# Antibody variants against an Entamoeba biotin protein ligase C-terminal domain-containing protein

Target sequence: MEEGNVLGKIVKIQLIDNRCVVGTLEAVDHDGNLCIRHPYECRIIPPIKEGDKEIIDVVKMRSTVIPQGSWKSISIPNEQK

Starting Fv, with heavy (HC) and light (LC) chains each numbered sequentially: VH: QVQLQESGPGLVKPSETLSLTCTVSGFSNNPHLDHWVRQAPGKGLEWLGVILLDVFTNYNTPFTSRLTISVDTSKNQFSLKLSSVTAADTAVYYCARDDDDDNVHWGQGTLVTVSS VL: EIVLTQSPDFQSVTPKEKVTITCRASQSIGSLLHWYQQKPDQSPKLLIKHASTLISGIPSRFSGSGSGTDFTLTINSLEAEDAATYYCQQYYISLRTFGQGTKLEIK

In silico complex, binder last:
Amino acid sequence: MEEGNVLGKIVKIQLIDNRCVVGTLEAVDHDGNLCIRHPYECRIIPPIKEGDKEIIDVVKMRSTVIPQGSWKSISIPNEQK
Amino acid sequence: QVQLQESGPGLVKPSETLSLTCTVSGFSNNPHLDHWVRQAPGKGLEWLGVILLDVFTNYNTPFTSRLTISVDTSKNQFSLKLSSVTAADTAVYYCARDDDDDNVHWGQGTLVTVSS
Amino acid sequence: EIVLTQSPDFQSVTPKEKVTITCRASQSIGSLLHWYQQKPDQSPKLLIKHASTLISGIPSRFSGSGSGTDFTLTINSLEAEDAATYYCQQYYISLRTFGQGTKLEIK
């Protein structure tokens, strides 16, 4: 999904480290960095023991900028059922 | 200004499914967490679950087998279904929305009575 | 699960007195704690976020303090309208929990 098509919309951003971010795409700067308003991070809590399930939780994200190279896809929630 | 309103049947028979909808009015371009909370008569607040758009849900542990929270973003609504109800599920049910850093918006609450 | 234990469960208080309500978490939650006020037949009303940040429009006689596992809600110079049940809630994880509540009555 092209970044320009979703400017100003709530997006789901898949990071390269298997986290995701949900926020409003406010801007893309000339270096390709994403500026996100009110981001939530979907974080994965790794298992303590072999065989335990991963736990996924959601927290408010402290950073409002996602650097170029740290994300691999952008989608609009409810389009990815 | 965000306003929430619960709707659904006030009386449900035992073993049936309790179904409620929260309709949200007001404008926001920002993601939010949507919650269901209940309060049995004379008892404290009990958090039931949360949904973040179609990305994430979580449920209070005793309810994981009976509870489904869903969202209809086109109608700005989110819903609760609680299956196999008993008299212990009689409560006032609240919907709530966490917006950005400043507020949590609550519905007025709706009493659901489980009775034959 | 993160358990929140409030103290006291109930307190009868004279107007103008200082009231202290405590909330203890079963593990550290940083400062990610809400305080709510609930009057009979009303929805909960958020008083304090982040353990100590007063919500806009809430009277300055309300204050919150604490971090980690021990938290306090203080009402300086209680007023009759403050008769209510007070709840703490952690939002450190998405599986939210409330304290059992503290009911304040006016003598």

All structures and binding outcomes were predictions from modelled interfaces, not measurements.

## CDR-H1 and the light chain

The first mutant carried HC Pro31Ala, replacing a proline that lay against target Ile10, Val22, Gly23, His38 and Tyr40. The edit boosted predicted binding, and this mutant became the parent for further edits. Alanine kept only target Val22 and Tyr40, and HC Asn30 lost its hydrogen bond to target Thr24. A smaller, less rigid residue may have fitted better, although the contacts alone did not explain the gain.

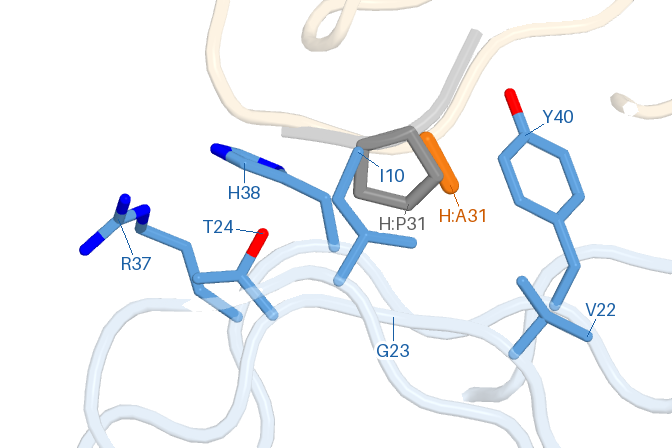
HC Pro31Ala, with the old side chain gray, the new one orange, and target residues including Val22 and Tyr40 blue. Here and below, any dashes link polar atoms that lie close in one sampled model; the text goes by what most predictions agree on, which may be fewer bonds.

LC Ile55Val, Tyr91Val and Ile93Arg changed residues whose only contact was a graze between LC Ile93 and target Asp57. The predicted complex was far tighter than the parent's, and all three edits were carried forward. LC Arg93 packed against target Ile45, and HC Asn30 regained target Thr24, while HC Leu52 left target Val58. Arginine's long side chain plausibly helped, but its contribution was not isolated.

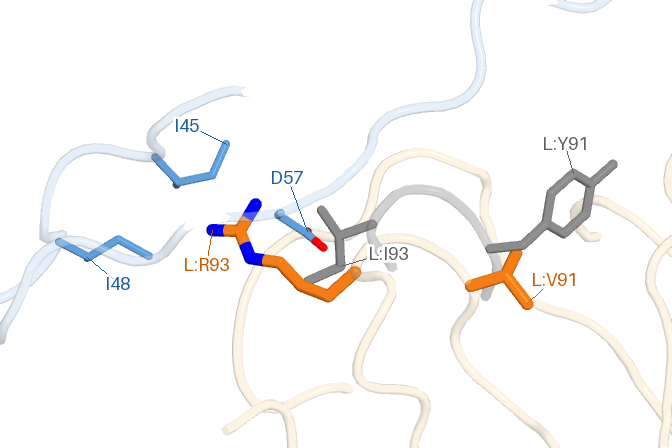
LC Ile93Arg and Tyr91Val with target Ile45, Ile48 and Asp57.

HC Asn29Leu altered a residue whose backbone hydrogen-bonded to target Thr24, alongside HC Asp34Asn and LC Leu95Gln at positions without steady contacts. According to the prediction, the mutant held the target less well. The backbone bond survived and LC Arg93 gained a salt bridge to target Asp57, but HC Ala31 lost target Tyr40, suggesting a disturbed CDR-H1.

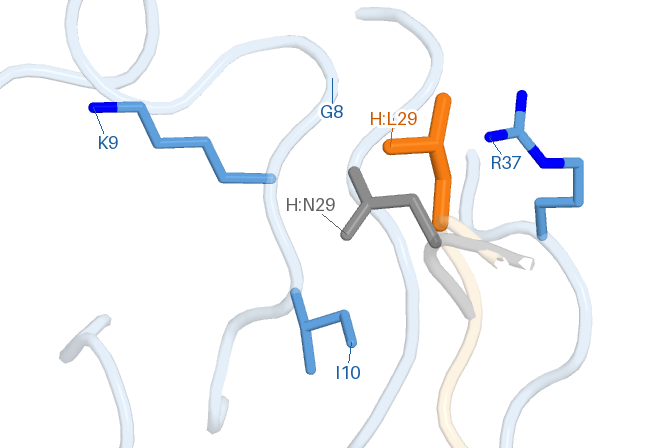
HC Asn29Leu with target Gly8, Lys9, Ile10 and Arg37.

LC Leu95Gln was then made alone, again replacing a leucine with no lasting target contact. It left predicted binding essentially as it was. Glutamine found no partner either, which implicated the HC edits in the preceding loss.

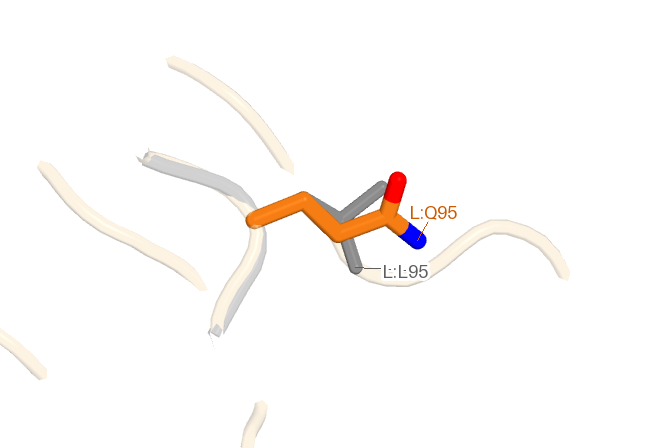
LC Leu95Gln, with no target residue near enough to draw.

## Around target Tyr40 and Val22

HC Leu33Ile replaced a leucine resting on target Tyr40. The modelled complex was looser than the parent's. Isoleucine retained that contact and HC Asn30 gained a hydrogen bond to target His38, but HC Leu53 lost target Pro77. Branching nearer the backbone may have nudged the neighbouring loop.

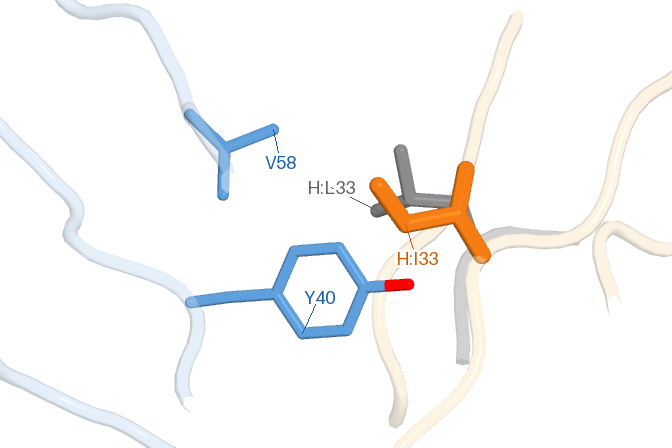
HC Leu33Ile with target Tyr40 and Val58.

The next mutant combined HC Asn30Gln, Leu33Met and Asp100Thr. The asparagine had bonded to target Thr24 and Arg37 and touched His38, the leucine had met Tyr40, and the aspartate His38 and Lys60. The predicted hold worsened. Methionine and threonine added packing, and LC Arg93 paired with target Asp57, but glutamine bonded only to target His38. Its extra length probably misplaced the amide, though no edit was tested separately.

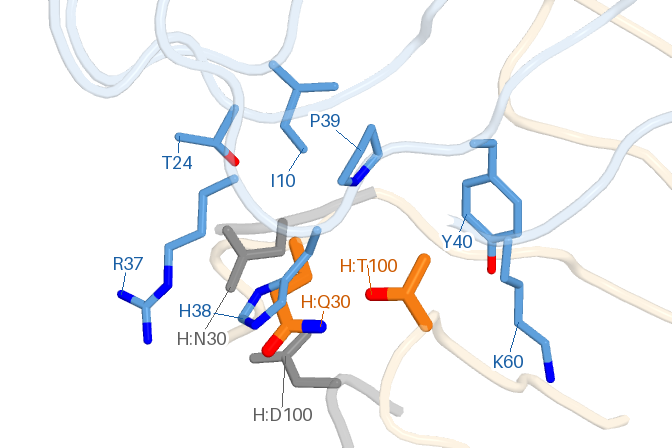
HC Asn30Gln and Asp100Thr with target Thr24, Arg37, His38 and Lys60.

HC Leu33Ala, Leu52Val and Leu53Trp replaced leucines that together covered target Tyr40, Val22 and Pro77. The edits reduced predicted binding. Alanine added a backbone bond to target Tyr40, valine traded Val22 for Val58, and tryptophan reached Ile10. HC Phe56 exchanged target Asp57 for hydrophobic neighbours, and HC Asp54 lost its bond to target Asn78. The new packing apparently failed to repay the rearrangement of CDR-H2.

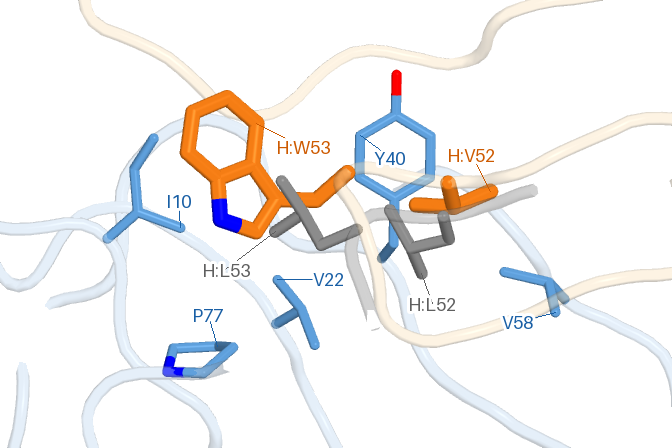
HC Leu53Trp and Leu52Val with target Ile10, Val22, Tyr40, Val58 and Pro77.

HC Leu52Ile changed only the leucine lying against target Val22 and Tyr40. The complex was expected to be far looser than the parent's. Isoleucine touched target Val58 instead, the binder shifted, and HC Asn29 and Asn30 lost their bonds to target Thr24. Since these side chains are hydrophobic isomers, shape seemed decisive.

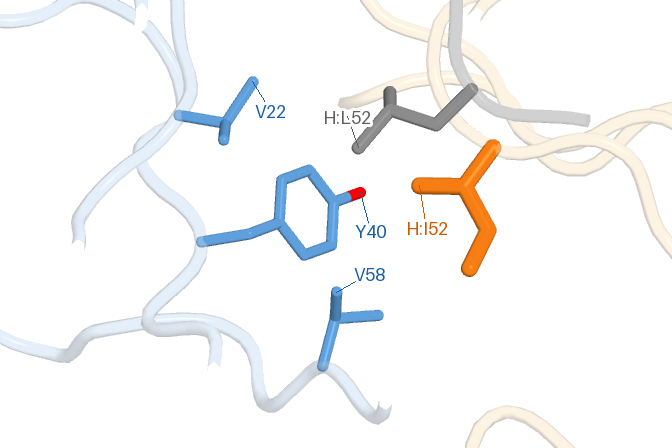
HC Leu52Ile with target Val22, Tyr40 and Val58.

HC Ala31Pro, HC Asn58Lys and LC Val91Phe replaced residues that, respectively, packed against target Tyr40, brushed Asp57 and made no steady contact. By prediction, the mutant was worse at holding the target. Proline recovered its broad packing, but HC Asn30 lost its bond to target Arg37. This agreed with proline constraining the loop, although the other edits could have contributed.

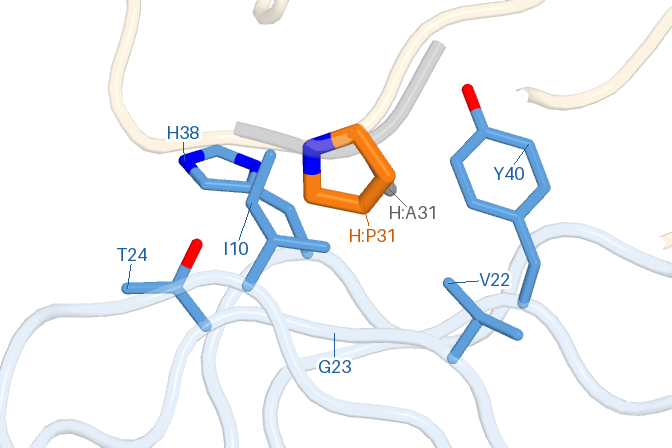
HC Ala31Pro with target Ile10, Val22, Gly23, His38 and Tyr40.

HC Asn30Ile and Ala31Val altered the pair facing target Thr24, Arg37, His38 and Tyr40, while LC Tyr92Glu replaced a residue grazing target Asp57. Together they sharply reduced predicted binding. Valine packed more widely and glutamate formed a salt bridge with target Arg43, but isoleucine merely skimmed Ile10, and HC Asn29 lost its backbone bond. The missing hydrogen bonds probably outweighed the gains.

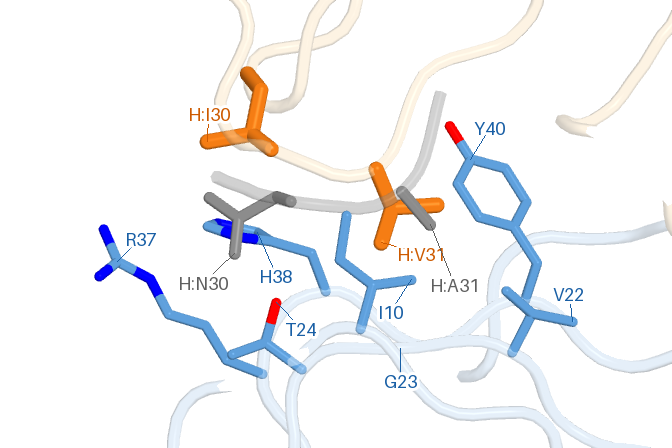
HC Ala31Val and Asn30Ile with target Ile10, Thr24, Arg37 and Tyr40.

HC Asn29His, Leu33Val and Leu52Tyr changed residues engaging target Thr24, Tyr40 and Val22. The computed complex was much looser than the parent's. The binder moved, and CDR-H1 lost much of its grip, although HC Asp100 gained a salt bridge to target Arg37. Tyrosine kept only target Val22 and may have fitted poorly in the leucine's place.

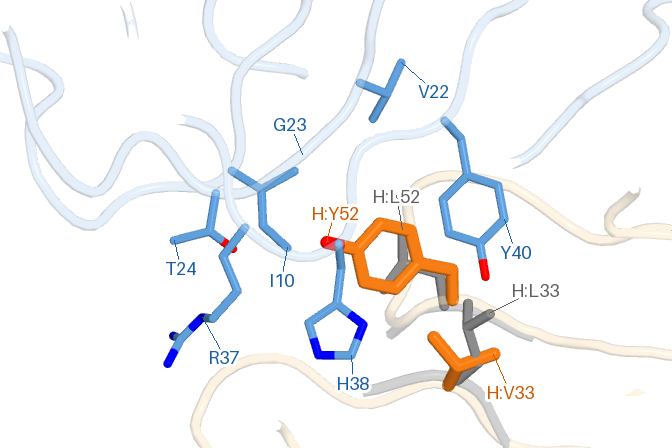
HC Leu52Tyr and Leu33Val with target Val22, His38 and Tyr40, the parent superposed on the new pose.

## CDR-H2 and the target loop at Pro77

HC Leu52Thr, Asp54Lys and Val55Met replaced residues spanning target Lys12, Val22, Tyr40, Pro77 and Asn78. According to the prediction, the mutant held the target far less well. It could not be placed reliably, so no contacts were available to explain the loss.

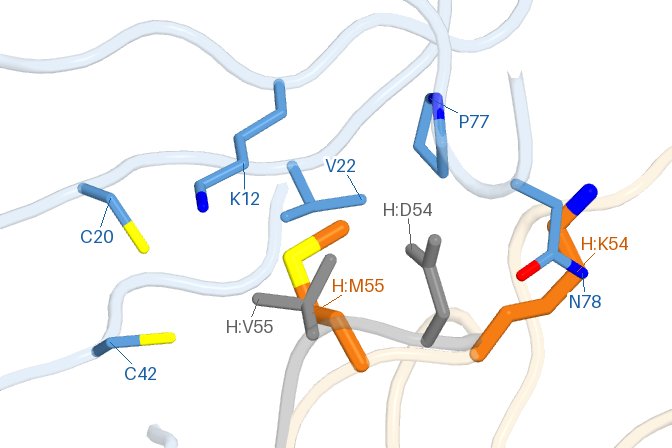
HC Val55Met and Asp54Lys laid onto the parent's pose, with target Lys12, Val22, Pro77 and Asn78.

HC Asp54Phe removed an aspartate that touched target Pro77 and Asn78 and bonded to the latter's backbone. Predicted binding was about unchanged, and the parent was retained. The ring kept the packing and reached target Glu79, perhaps offsetting the lost hydrogen bond and the departure of HC Leu53 from target Pro77.

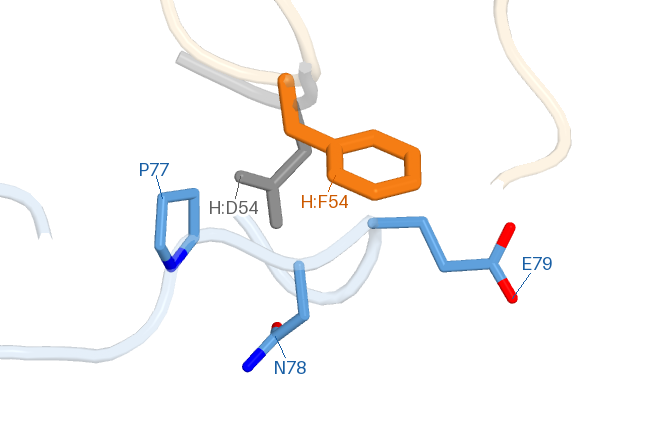
HC Asp54Phe with target Pro77, Asn78 and Glu79.

HC Asp54Leu changed the same aspartate, together with HC Phe56Arg, at a ring lying across target Ile56, Asp57 and Val58, and LC Tyr92Arg, at the edge of target Asp57. The predicted complex was far looser than the parent's. In a shifted pose, HC Arg56 paired with target Glu54, HC Leu54 reached target Ile10 to Lys12, and HC Val55 left target Val22 and Pro77. Losing the aromatic anchor was a plausible but unisolated cause.

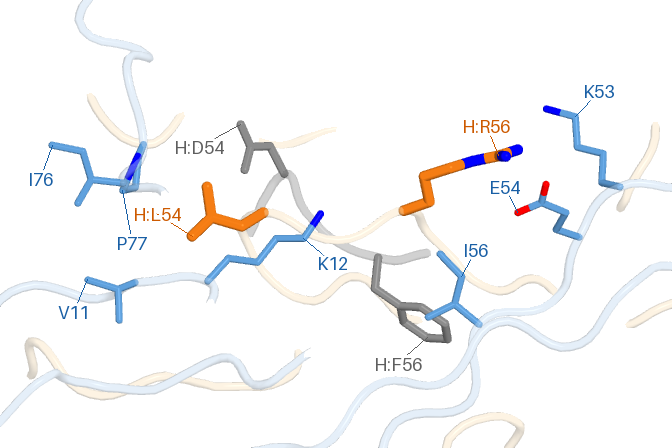
HC Asp54Leu and Phe56Arg with target Lys12, Glu54, Ile56 and Pro77, the parent superposed on the new pose.

## The loops facing target Val22 to Thr24

HC Asn29Tyr, Asn30Thr and Leu52Trp replaced the asparagines bonded to target Thr24 and the leucine on target Val22 and Tyr40. The modelled hold was far poorer. No dependable pose emerged, so crowding by tryptophan and loss of hydrogen bonds remained conjectures.

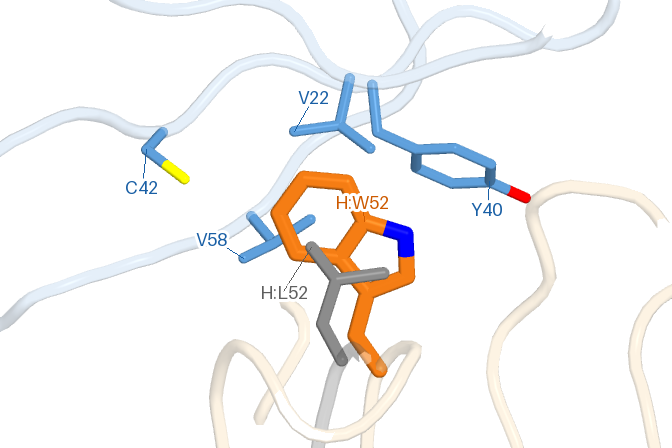
HC Leu52Trp with target Val22, Tyr40, Cys42 and Val58.

HC Ala31Leu, Asp54Ser and Val55Tyr altered the alanine on target Tyr40 and the pair covering target Lys12, Val22, Pro77 and Asn78. They greatly reduced predicted binding. Leucine and tyrosine both reached target Ile10 and Val22, while serine only grazed Gln80 and Lys81. HC Asn30 bonded to target His38 in place of Thr24, and HC Leu53 lost target Pro77, suggesting that added bulk displaced both loops.

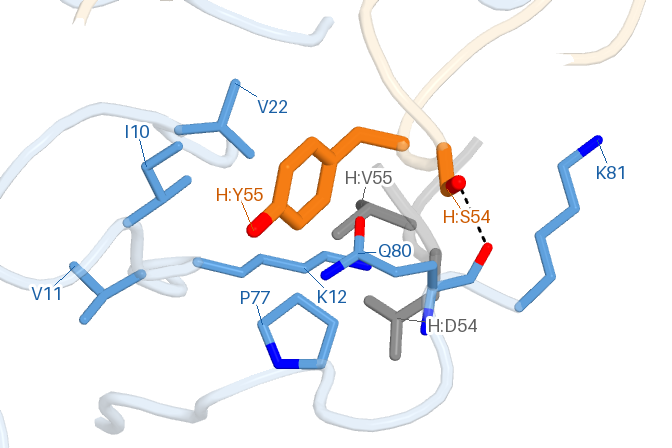
HC Val55Tyr and Asp54Ser with target Ile10, Val22, Pro77, Gln80 and Lys81.

HC Asn29Gly, Ala31Pro and Asn58Glu changed residues that met target Thr24, Tyr40 and, faintly, Asp57. The complex was predicted to be looser than the parent's. Proline again packed broadly, but the CDR-H1 bonds to target Thr24 and Arg37 disappeared, and glutamate sat near target Asp57. Loop distortion and charge repulsion may both have contributed.

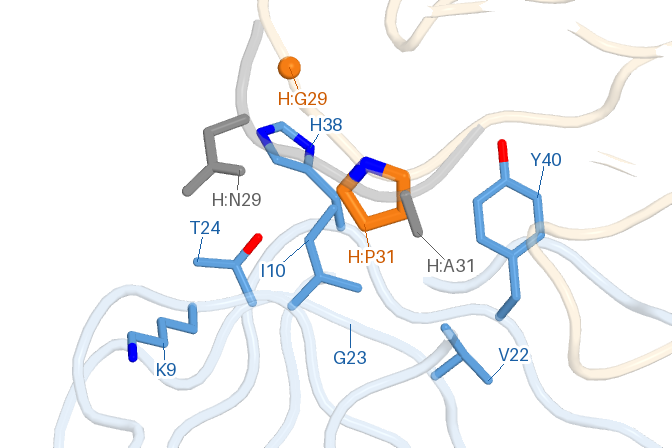
HC Ala31Pro and Asn29Gly with target Ile10, Thr24, His38 and Tyr40.

HC Asn29Tyr, HC Ala31Trp and LC Arg93Asn replaced partners of target Thr24, Tyr40 and Ile45, respectively. According to the prediction, the mutant was far worse at holding the target. The new residues made glancing contacts at most, the binder shifted, and HC Asn30 lost its usual partners. Tryptophan was probably too large for the alanine's place, though it was not tested alone.

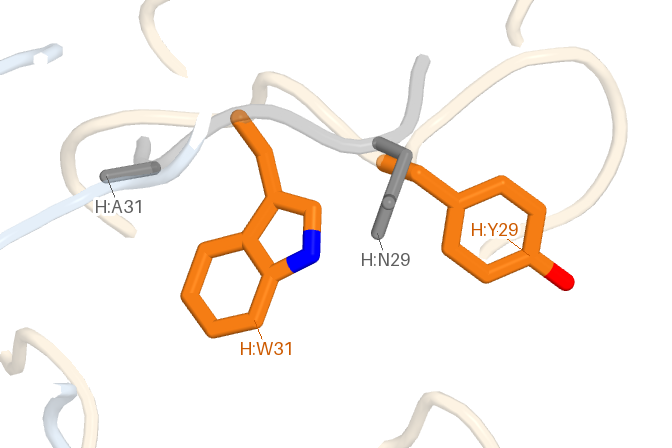
HC Ala31Trp and Asn29Tyr, the parent superposed on the new pose, with no target residue near enough to draw.

## The interface as a whole

The best design carried HC Pro31Ala with LC Ile55Val, Tyr91Val and Ile93Arg, and was predicted to bind far better than the starting Fv.

Its sequence was: VH: QVQLQESGPGLVKPSETLSLTCTVSGFSNNAHLDHWVRQAPGKGLEWLGVILLDVFTNYNTPFTSRLTISVDTSKNQFSLKLSSVTAADTAVYYCARDDDDDNVHWGQGTLVTVSS VL: EIVLTQSPDFQSVTPKEKVTITCRASQSIGSLLHWYQQKPDQSPKLLIKHASTLVSGIPSRFSGSGSGTDFTLTINSLEAEDAATYYCQQVYRSLRTFGQGTKLEIK

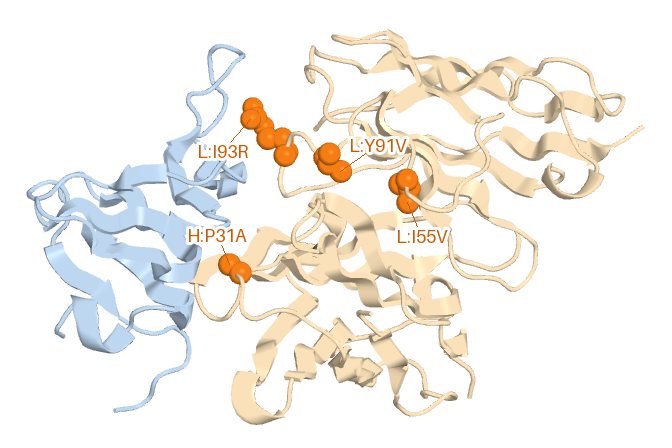
The whole complex, with the target pale blue, the binder pale orange and side chains differing from the start as orange spheres.

The predictions favoured a closely fitted hydrophobic centre: leucines at HC 33 and 52 over the patch formed by target Tyr40 and Val22, with a small alanine at HC 31. Around it, HC Leu53 and Val55 covered target Pro77, and HC Phe56 lay along target Ile56 to Val58.

At the rim they favoured polar partners: the HC Asn29 backbone for target Thr24, HC Asn30 for target Thr24 and Arg37, HC Asp100 and Asp102 for target Lys60, HC Thr73 for target Asn78, and LC Ser94 for target Asp57. The favoured light chain also placed a long arginine at LC 93 against target Ile45. HC 54 tolerated phenylalanine, and LC 95 glutamine.

The predictions disfavoured even isoleucine at HC 33 or 52, and proline at HC 31. Combined edits also argued, less directly, against bulk at HC 31 or 55 and against replacing HC Asn30 or Phe56. Extra packing or a new salt bridge did not improve predicted binding when the central fit or the CDR-H1 hydrogen bonds were given up in exchange.